# Side-chain changes in a minibinder against a DUF192 domain-containing protein

The binder covered a surface of strands and loops on its target, a DUF192 domain-containing protein, where nonpolar side chains lay among polar and charged ones. All structures and binding outcomes described here were computed predictions, not measurements.

Target sequence: MMIILSLLSAAGCRHKTGENDRPSETNQVQSERPGRIKLTVGQSVLWVEVVDNPRSREQGLMFRKTMPGDEGMLFIFEYPQMQSFWMRNTYLPLDIAFISEQGVIINILTMKPLDEGPRYRSLAPALYVIEANAGWFGQNGIKAGDQVRF

Starting binder sequence: MDEDEEINLEDDDDDETQEFFRQKFEKYERQAEELRKKGLPLTPDDDLQLFIKAFTAFQEKMEEKKIKSITAKEAEKIMDELYSEELKKYLKQ

The two are predicted to dock like this:
């Protein structure tokens, strides 16, 4: 289980206008992988499902037993905020990257399947979060400071 | 955080380690806000970028020296020096 809302919100958000009202994926992001969009970090490609509302973000990758090595999940929030994630009910070995409003990776953490103990937190306000198979960021030489595009 | 408390650099999901760096970001954000009040050309986006550069440099330094654990006091000294260095570089541009 991913604990997005209980840990992340300051009462009033920074921004409450239509810019936070992100539409569903458009035709311009339609890819060779239906239901996924292409996300890049330098030369590296990750095909991501997008979750952009409280219900889908809470579900996340829970209960999934497998995921292609070049796929992941992109979490989109309404405004930048300190993020805190759990691996409750999450069987996949995952790494997580917290992404600033400008698309820059803040920090990357290794997560343990089904670990409800430690919380996986952004070190500064993040607007986006990427979950990928464990090792994906490291195998691709991706680190804090790198630019994410999608 | 207690100055003598150890920060585990191999296990970056440790609660105390994460809280240490979150506190450093908040400290530097407050410092940057004071500089903005004095008219320096820093934006909130700059605050984040400078923190990331300092944090990245810290990680590289610890990895190069093969340091797997460090006291909060020593870590803060290093982070403060790295942040100050990045801030000076930025303001010279």
């Amino acid at each position: 289980m991913m604990i997005i809302l209980s840990l992340l919100s300051a009462a009033g958000c920074r921004h409450k206008t239509g810019e936070n009202d992100r539409p569903s994926e458009t035709n311009q992001v339609q890819s060779e992988r239906p239901g996924r969009i292409k996300l890049t970090v330098g030369q590296s490609v990750l095909w991501v499902e997008v979750v952009d509302n409280p219900r889908s973000r809470e579900q996340g990758l829970m209960f999934r037993k497998t995921m292609p090595g070049d796929e992941g999940m992109l979490f989109i929030f309404e405004y930048p905020q300190m993020q805190s994630f759990w691996m409750r009910n999450t069987y996949l070995p995952l790494d997580i990257a917290f992404i600033s409003e400008q698309g820059v990776i803040i920090n990357i953490l290794t997560m343990k399947p089904l670990d409800e103990g430690p919380r996986y937190r952004s070190l500064a306000p993040a607007l986006y979060v990427i979950e990928a198979n464990a090792g994906w960021f490291g195998q691709n030489g991706i680190k804090a400071g790198d630019q994410v595009r999608f | 955080m207690d100055e003598d408390e150890e920060i585990n650099l191999e296990d970056d999901d440790d609660d105390e380690t994460q809280e240490f760096f979150r506190q450093k970001f908040e400290k530097y954000e407050r410092q940057a806000e004071e500089l903005r009040k004095k008219g320096l050309p820093l934006t909130p986006d700059d605050d984040l970028q400078l923190f990331i550069k300092a944090f990245t440099a810290f990680q590289e330094k610890m990895e190069e020296k093969k340091i797997k654990s460090i006291t909060a006091k020593e870590a803060e000294k290093i982070m403060d020096e790295l942040y100050s260095e990045e801030l000076k570089k930025y303001l010279k541009q």

The 93-residue binder began with an acidic loop beside target Leu109, Lys112 and Tyr120. Its first helix followed the target loop from Arg119 to Pro125, and its second reached target Ser100, Gln102, Ile106, Leu123 and Ala144. Each candidate was made from the current lead, the best design up to that point, and compared with it.

## 1. Aspartate 12 to glutamate

With binder aspartate 12 changed to glutamate, the predicted grip on the target was about as tight as before. In the binder's loop, Asp12 had rested against target Leu109, whereas the longer glutamate only grazed Ile108 and Leu109. The charge was preserved, and the lighter contact seemed to cost little. The starting design remained the current lead.

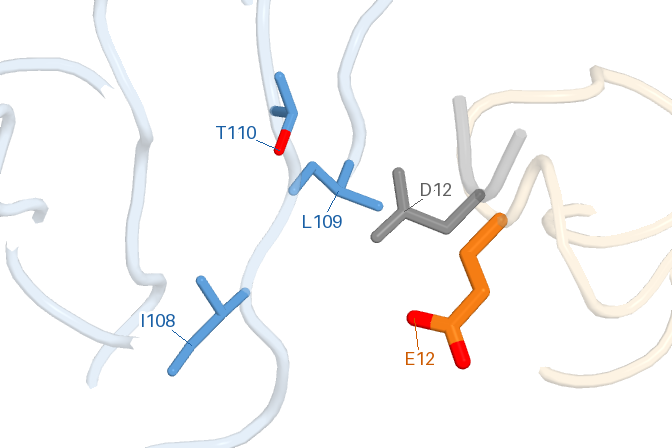
Binder aspartate 12 (gray) to glutamate (orange), with target Ile108, Leu109 and Thr110 (blue). Dashes in these pictures mark polar contacts in a single prediction; the text goes by what most predictions agree on, which may be fewer bonds.

## 2. Leucine 48 to isoleucine

With leucine 48 changed to isoleucine, the binder was predicted to bind the target better. This second-helix position exchanged a contact with target Ser100 for one with Pro125, and binder Asp12 gained a hydrogen bond to target Thr110. The nonpolar proline ring may have been a better partner for a hydrocarbon side chain than serine was. The candidate became the current lead.

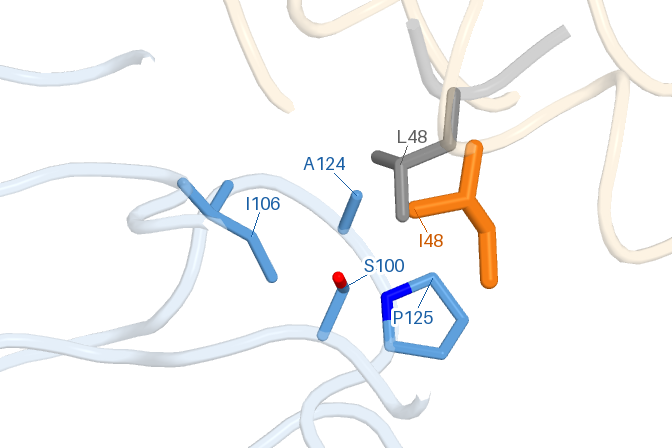
Binder leucine 48 to isoleucine, with target Ser100, Ile106, Ala124 and Pro125.

## 3. Glutamine 18 to threonine

In essence, changing binder glutamine 18 to threonine moved predicted binding nowhere. The first-helix glutamine had hydrogen-bonded to the backbone of target Arg121, while threonine simply lay against that residue. A new salt bridge from binder Asp15 to the same arginine may have compensated. The change was not kept.

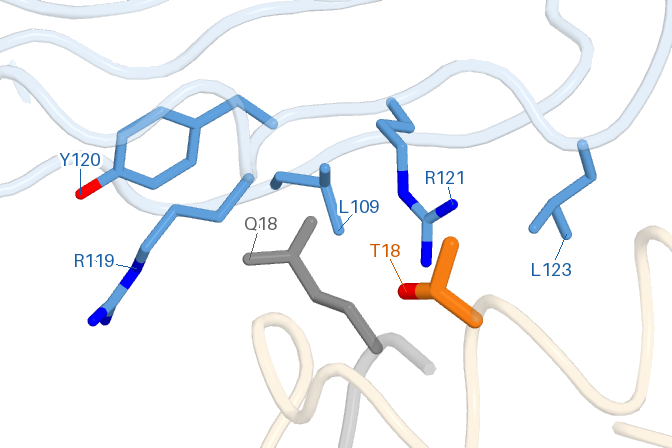
Binder glutamine 18 to threonine, with target Arg119, Arg121 and Leu123.

## 4. Arginine 22 to isoleucine

Taken on its own, changing binder arginine 22 to isoleucine appeared to favor binding in the prediction. From the first helix, both side chains pressed against target Met82, Arg121 and Leu123. Isoleucine gave up a hydrogen bond to the backbone of target Ser122, but it also removed a positive charge from beside Arg121. Relief of that repulsion probably outweighed the lost bond. The candidate became the current lead.

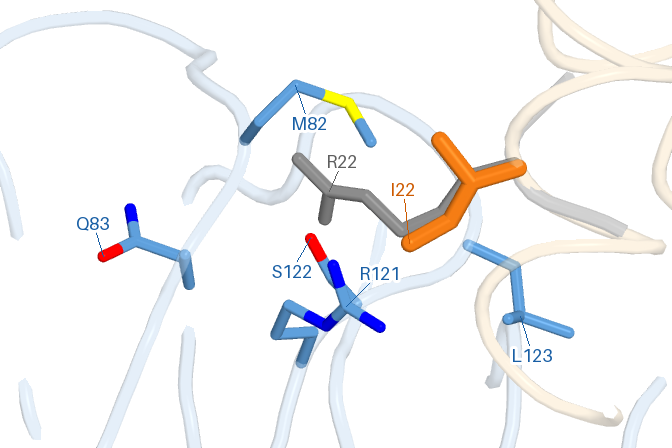
Binder arginine 22 to isoleucine, with target Met82, Arg121, Ser122 and Leu123.

## 5. Isoleucine 22 to leucine, glutamine 49 to glutamate, phenylalanine 55 to asparagine

With these three changes, the binder's predicted grip was far looser. Leu22 no longer reached target Met82, and in the second helix Glu49 lost the hydrogen bond to target Gln102. Binder Phe55 had covered target Leu123 and Ala144, whereas the small, polar asparagine only brushed Ile106 and Leu123. Reduced nonpolar contact was a plausible cause, though no single change could be blamed. None was kept.

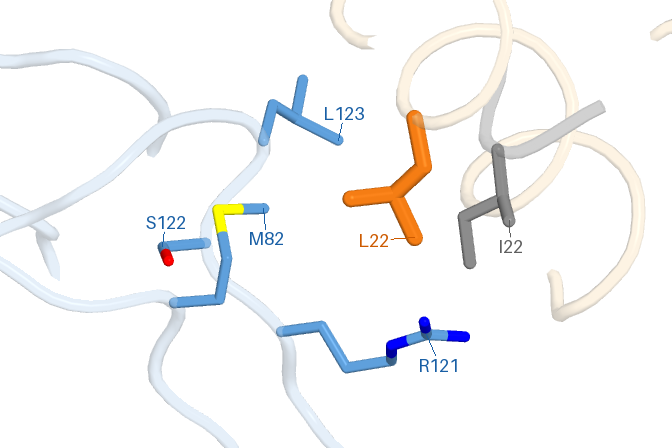
Binder isoleucine 22 to leucine, with target Met82, Arg121 and Leu123.

## 6. Glutamate 19 to arginine

With glutamate 19 changed to arginine, the binder was expected to bind about equally well. The first-helix glutamate had formed a salt bridge with target Arg121, which the new arginine scarcely reached. Binder Thr56 meanwhile gained a hydrogen bond to the backbone of target Ala144. Either the bridge contributed little or its loss was offset. Glu19 was retained.

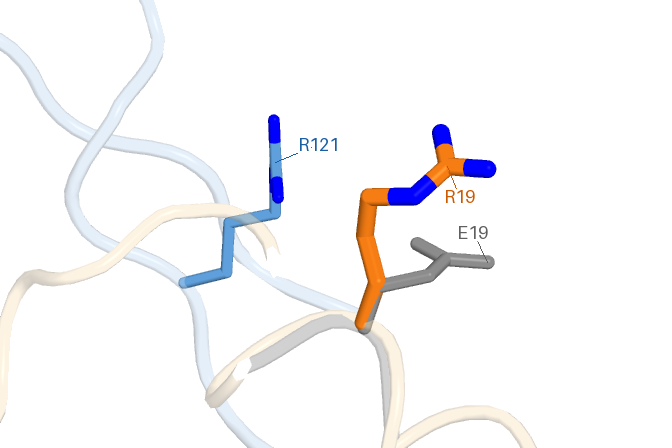
Binder glutamate 19 to arginine, with target Arg121.

## 7. Glutamate 19 to alanine, glutamine 49 to tryptophan, phenylalanine 55 to tyrosine

Overall, these binder changes pushed modelled binding neither up nor down. Ala19 lost the salt bridge to target Arg121, and Trp49 gave up the bond to target Gln102 without finding a stable partner. Tyr55 kept an aromatic ring against target Leu123 and Ala144, and binder Ile48 added contact with target Ala124. The two polar links thus seemed dispensable in this combination. The current lead stood.

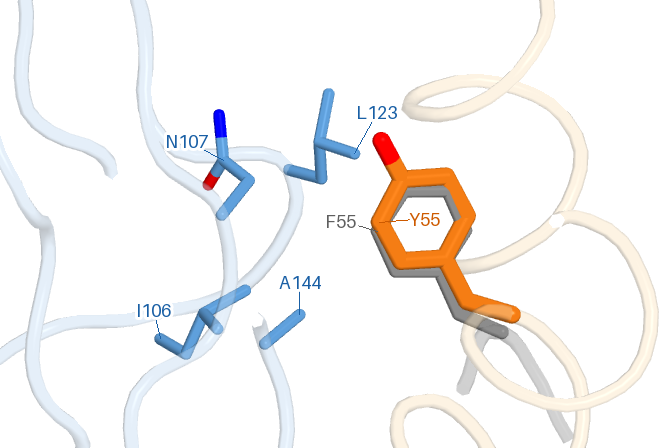
Binder phenylalanine 55 to tyrosine, with target Ile106, Leu123 and Ala144.

## 8. Phenylalanine 25 to leucine

By itself, changing binder phenylalanine 25 to leucine was predicted to disfavor binding. The first-helix ring had spanned target Ala124 and Pro125, but leucine reached only Ala124. Aromatic rings often stack well on proline, and new contacts from binder Gln18 and Thr56 apparently did not make up for that loss. Phe25 was retained.

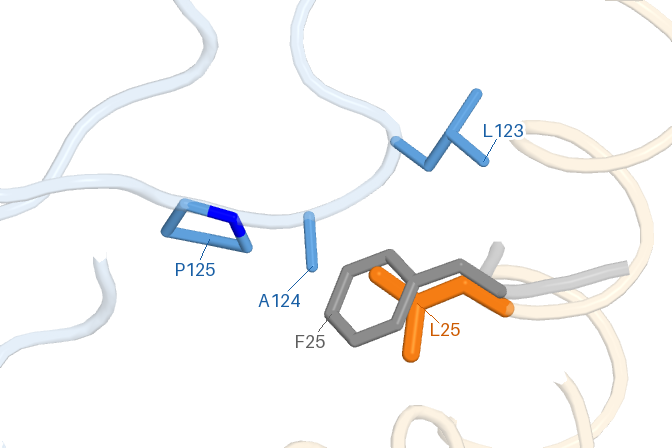
Binder phenylalanine 25 to leucine, with target Leu123, Ala124 and Pro125.

## 9. Aspartate 13 to glutamate

After binder aspartate 13 was changed to glutamate, the computed grip was essentially no tighter or looser. Both acidic side chains lay against target Tyr120, suggesting that the binder's loop could accommodate the extra length. Binder Asp15 and Gln18 gained contacts with target Arg121 without evident benefit. The change was set aside.

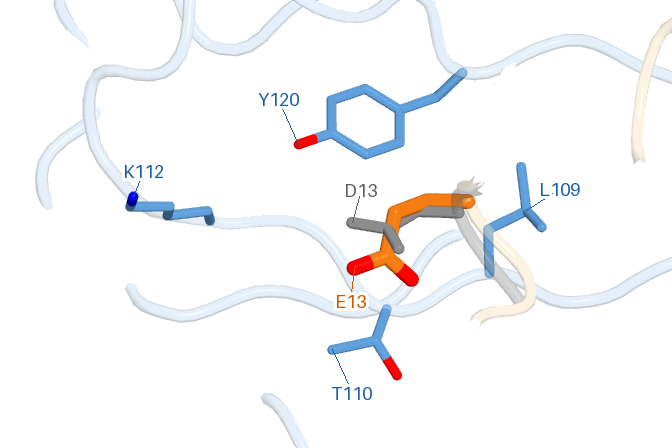
Binder aspartate 13 to glutamate, with target Leu109, Lys112 and Tyr120.

## 10. Phenylalanine 25 to valine

With phenylalanine 25 changed to valine, the binder was predicted to bind far worse. Valine lost target Pro125 and only skimmed Leu123 and Ala124. Binder Ile48 also lost target Pro125, and binder Ile52 exchanged target Val104 for Ala144. The penalty exceeded that for leucine, consistent with a need for bulk here, perhaps partly to seat the second helix. The change was discarded.

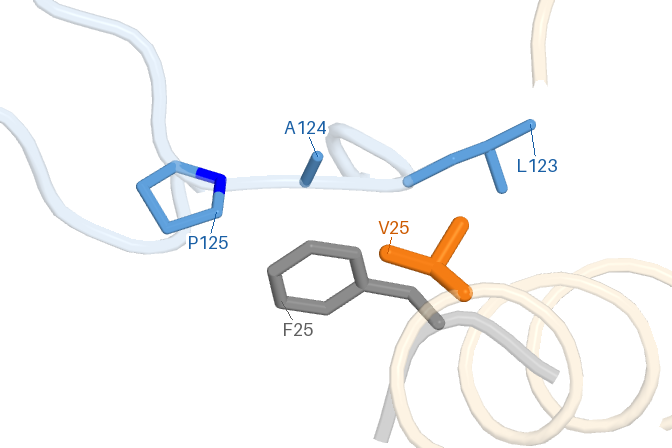
Binder phenylalanine 25 to valine, with target Leu123, Ala124 and Pro125.

## 11. Phenylalanine 21 to tyrosine

In effect, changing binder phenylalanine 21 to tyrosine left predicted binding where it was. Either ring extended from the first helix onto target Leu123, and the added hydroxyl made no new bond to the target. The shared ring presumably supplied the useful contact. Phe21 stayed.

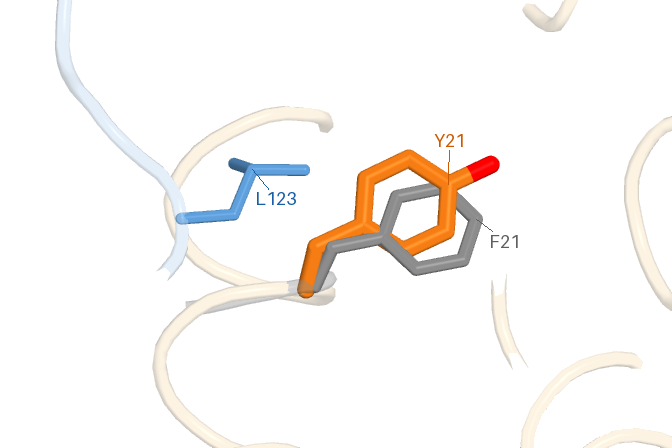
Binder phenylalanine 21 to tyrosine, with target Leu123.

## 12. Glutamine 18 to glutamate, phenylalanine 21 to valine, phenylalanine 25 to isoleucine

Taken together, these changes in the binder's first helix were predicted to disfavor binding strongly. The candidate could not be placed reliably on the target, so its contacts were unknown. Previously, binder Gln18 had bonded to the backbone of target Arg119 and Arg121, and the two rings had covered target Leu123 through Pro125. Shrinking both rings may have removed too much nonpolar surface, but the three effects could not be separated. None was carried forward.

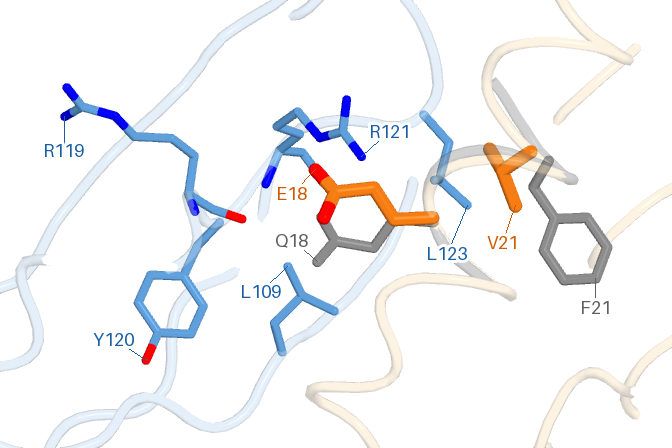
Binder glutamine 18 to glutamate and phenylalanine 21 to valine, laid onto the earlier design's pose, with target Arg119, Arg121 and Leu123.

## 13. Phenylalanine 51 to leucine

With binder phenylalanine 51 changed to leucine, the modelled grip was looser than before. The second-helix ring had rested on target Leu123 and Ala124, whereas leucine made no lasting target contact. Binder Phe25 and Ile48 both lost target Pro125, suggesting that the ring also supported its neighbors. Gains elsewhere, including a salt bridge from binder Asp13 to target Lys112, apparently fell short. Phe51 was retained.

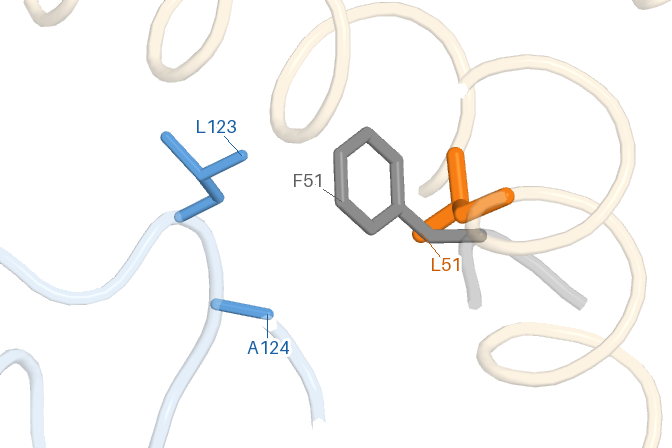
Binder phenylalanine 51 to leucine, with target Leu123 and Ala124.

## 14. Glutamine 18 to asparagine

With glutamine 18 changed to asparagine, the binder was expected to bind much as before. The shorter amide lost the hydrogen bonds to the backbone of target Arg119 and Arg121 and settled against Leu123, while binder Thr56 gained contact with target Ala144. Those bonds again seemed replaceable. The current lead was unchanged.

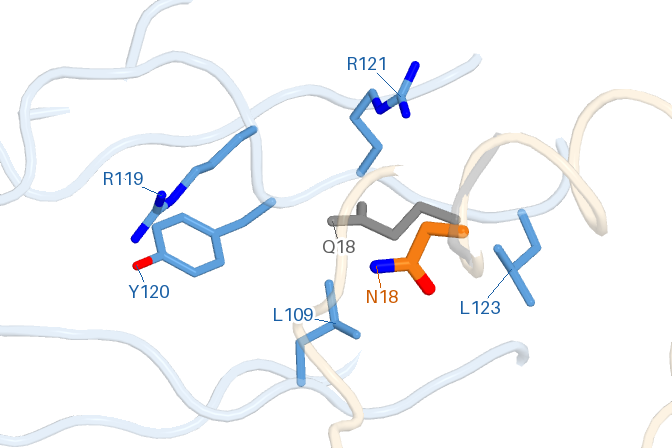
Binder glutamine 18 to asparagine, with target Arg119, Arg121 and Leu123.

## 15. Aspartate 12 to asparagine, aspartate 13 to asparagine, isoleucine 52 to valine

On balance, these binder changes shifted predicted binding in neither direction. The neutral asparagines preserved the loop's contacts with target Leu109, Thr110 and Tyr120, which evidently did not require negative charge. In the second helix, the smaller Val52 kept target Ile106 but lost Val104, while binder Ile48 gained target Ala124. The changes were not adopted.

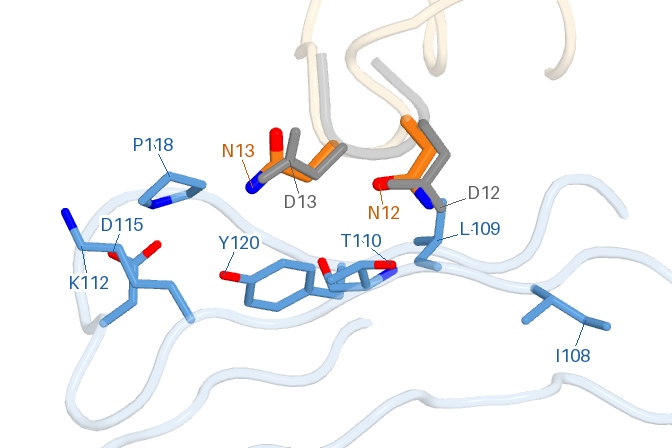
Binder aspartates 12 and 13 to asparagine, with target Leu109, Thr110, Lys112 and Tyr120.

## 16. Aspartate 13 to phenylalanine, isoleucine 48 to threonine, phenylalanine 55 to leucine

Taken as a group, these binder changes appeared to favor binding in the prediction. Asp13 had lain against target Tyr120, whereas Phe13 joined the nonpolar residues around target Leu123. Thr48 and Leu55 touched the target only lightly, where their predecessors had rested on its Pro125 and on its Leu123 and Ala144, respectively.

Elsewhere, binder Asp15 gained a backbone hydrogen bond to target Arg121, and binder Thr56 met target Ala144. Binder Gln18 traded its bond to target Arg119 for contact with Leu123. Fuller burial of that leucine might explain the gain, but no change was isolated. The candidate became the current lead, carrying all three.

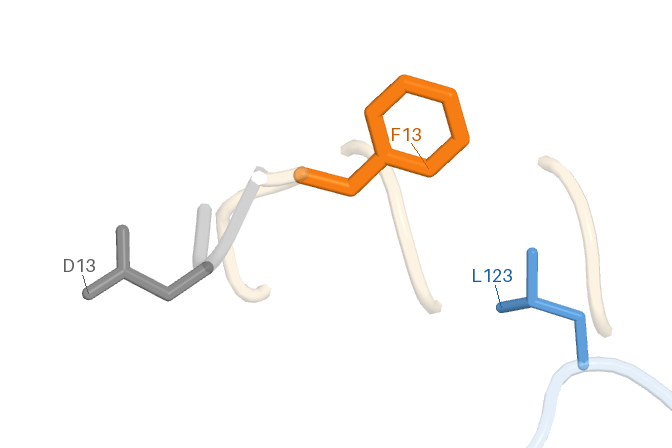
Binder aspartate 13 to phenylalanine, with the old binder laid onto the new pose beside target Leu123.

## 17. Glutamate 19 to aspartate, aspartate 45 to glutamate, isoleucine 52 to valine

With these three changes, the binder's predicted grip was about the same. Asp19 preserved the salt bridge to target Arg121. In the second helix, Glu45 lost the hydrogen bond to target Gln102 and lay against the like-charged Glu101, while Val52 again kept target Ile106 but lost Val104. A new hydrogen bond from binder Gln18 to target Arg121 may have offset these losses. The changes were not kept.

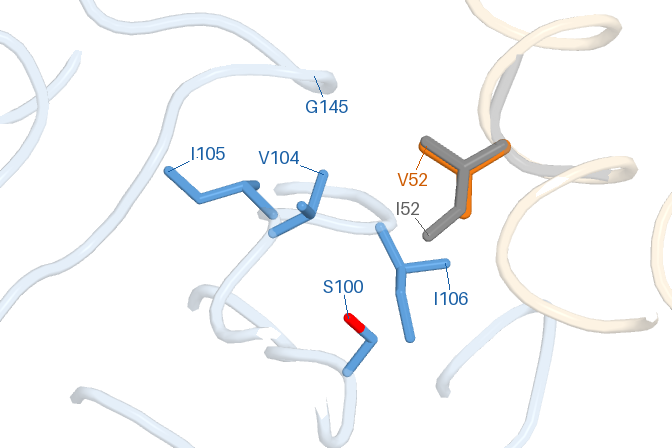
Binder isoleucine 52 to valine, with target Val104 and Ile106.

## The final design and the target's preferences

Candidate 16 was the best overall, with a confidently modelled interface and far better predicted binding than the starting design. Its net changes were aspartate 13 to phenylalanine, arginine 22 to isoleucine, leucine 48 to threonine and phenylalanine 55 to leucine.

Final binder sequence: MDEDEEINLEDDFDDETQEFFIQKFEKYERQAEELRKKGLPLTPDDDTQLFIKALTAFQEKMEEKKIKSITAKEAEKIMDELYSEELKKYLKQ

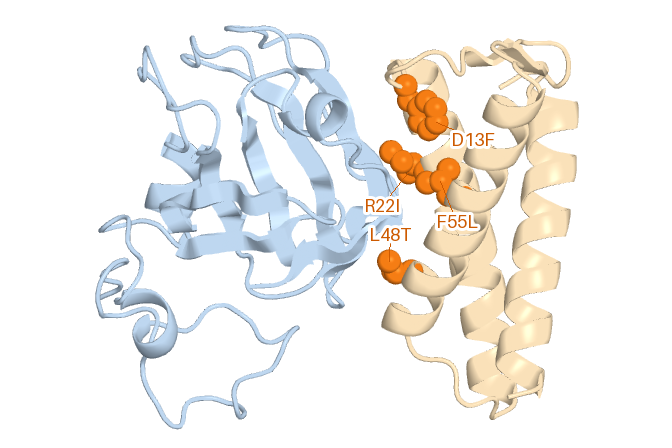
The final complex, with the target in pale blue, the binder in pale orange and side chains that differ from the start as orange spheres.

The predictions favored a nonpolar cover over target Leu123, Ala124 and Pro125. The clearest preferences were for phenylalanine at binder positions 25 and 51, and for isoleucine over arginine at position 22, beside target Arg121. Binder position 21 accepted either phenylalanine or tyrosine. Isoleucine was preferred to leucine at binder position 48, while Phe13, Thr48 and Leu55 were favored only as a set. Binder position 52 reached target Ile106 with either isoleucine or valine.

Polar binder positions 12, 18 and 19 were more permissive, and their hydrogen bonds or salt bridges could be lost at little predicted cost. The predictions argued against a positive charge at binder position 22 and, less certainly, a small polar residue at 55, which was tested only alongside other changes. Above all, they disfavored replacing the rings at binder positions 25 and 51 with smaller aliphatic side chains.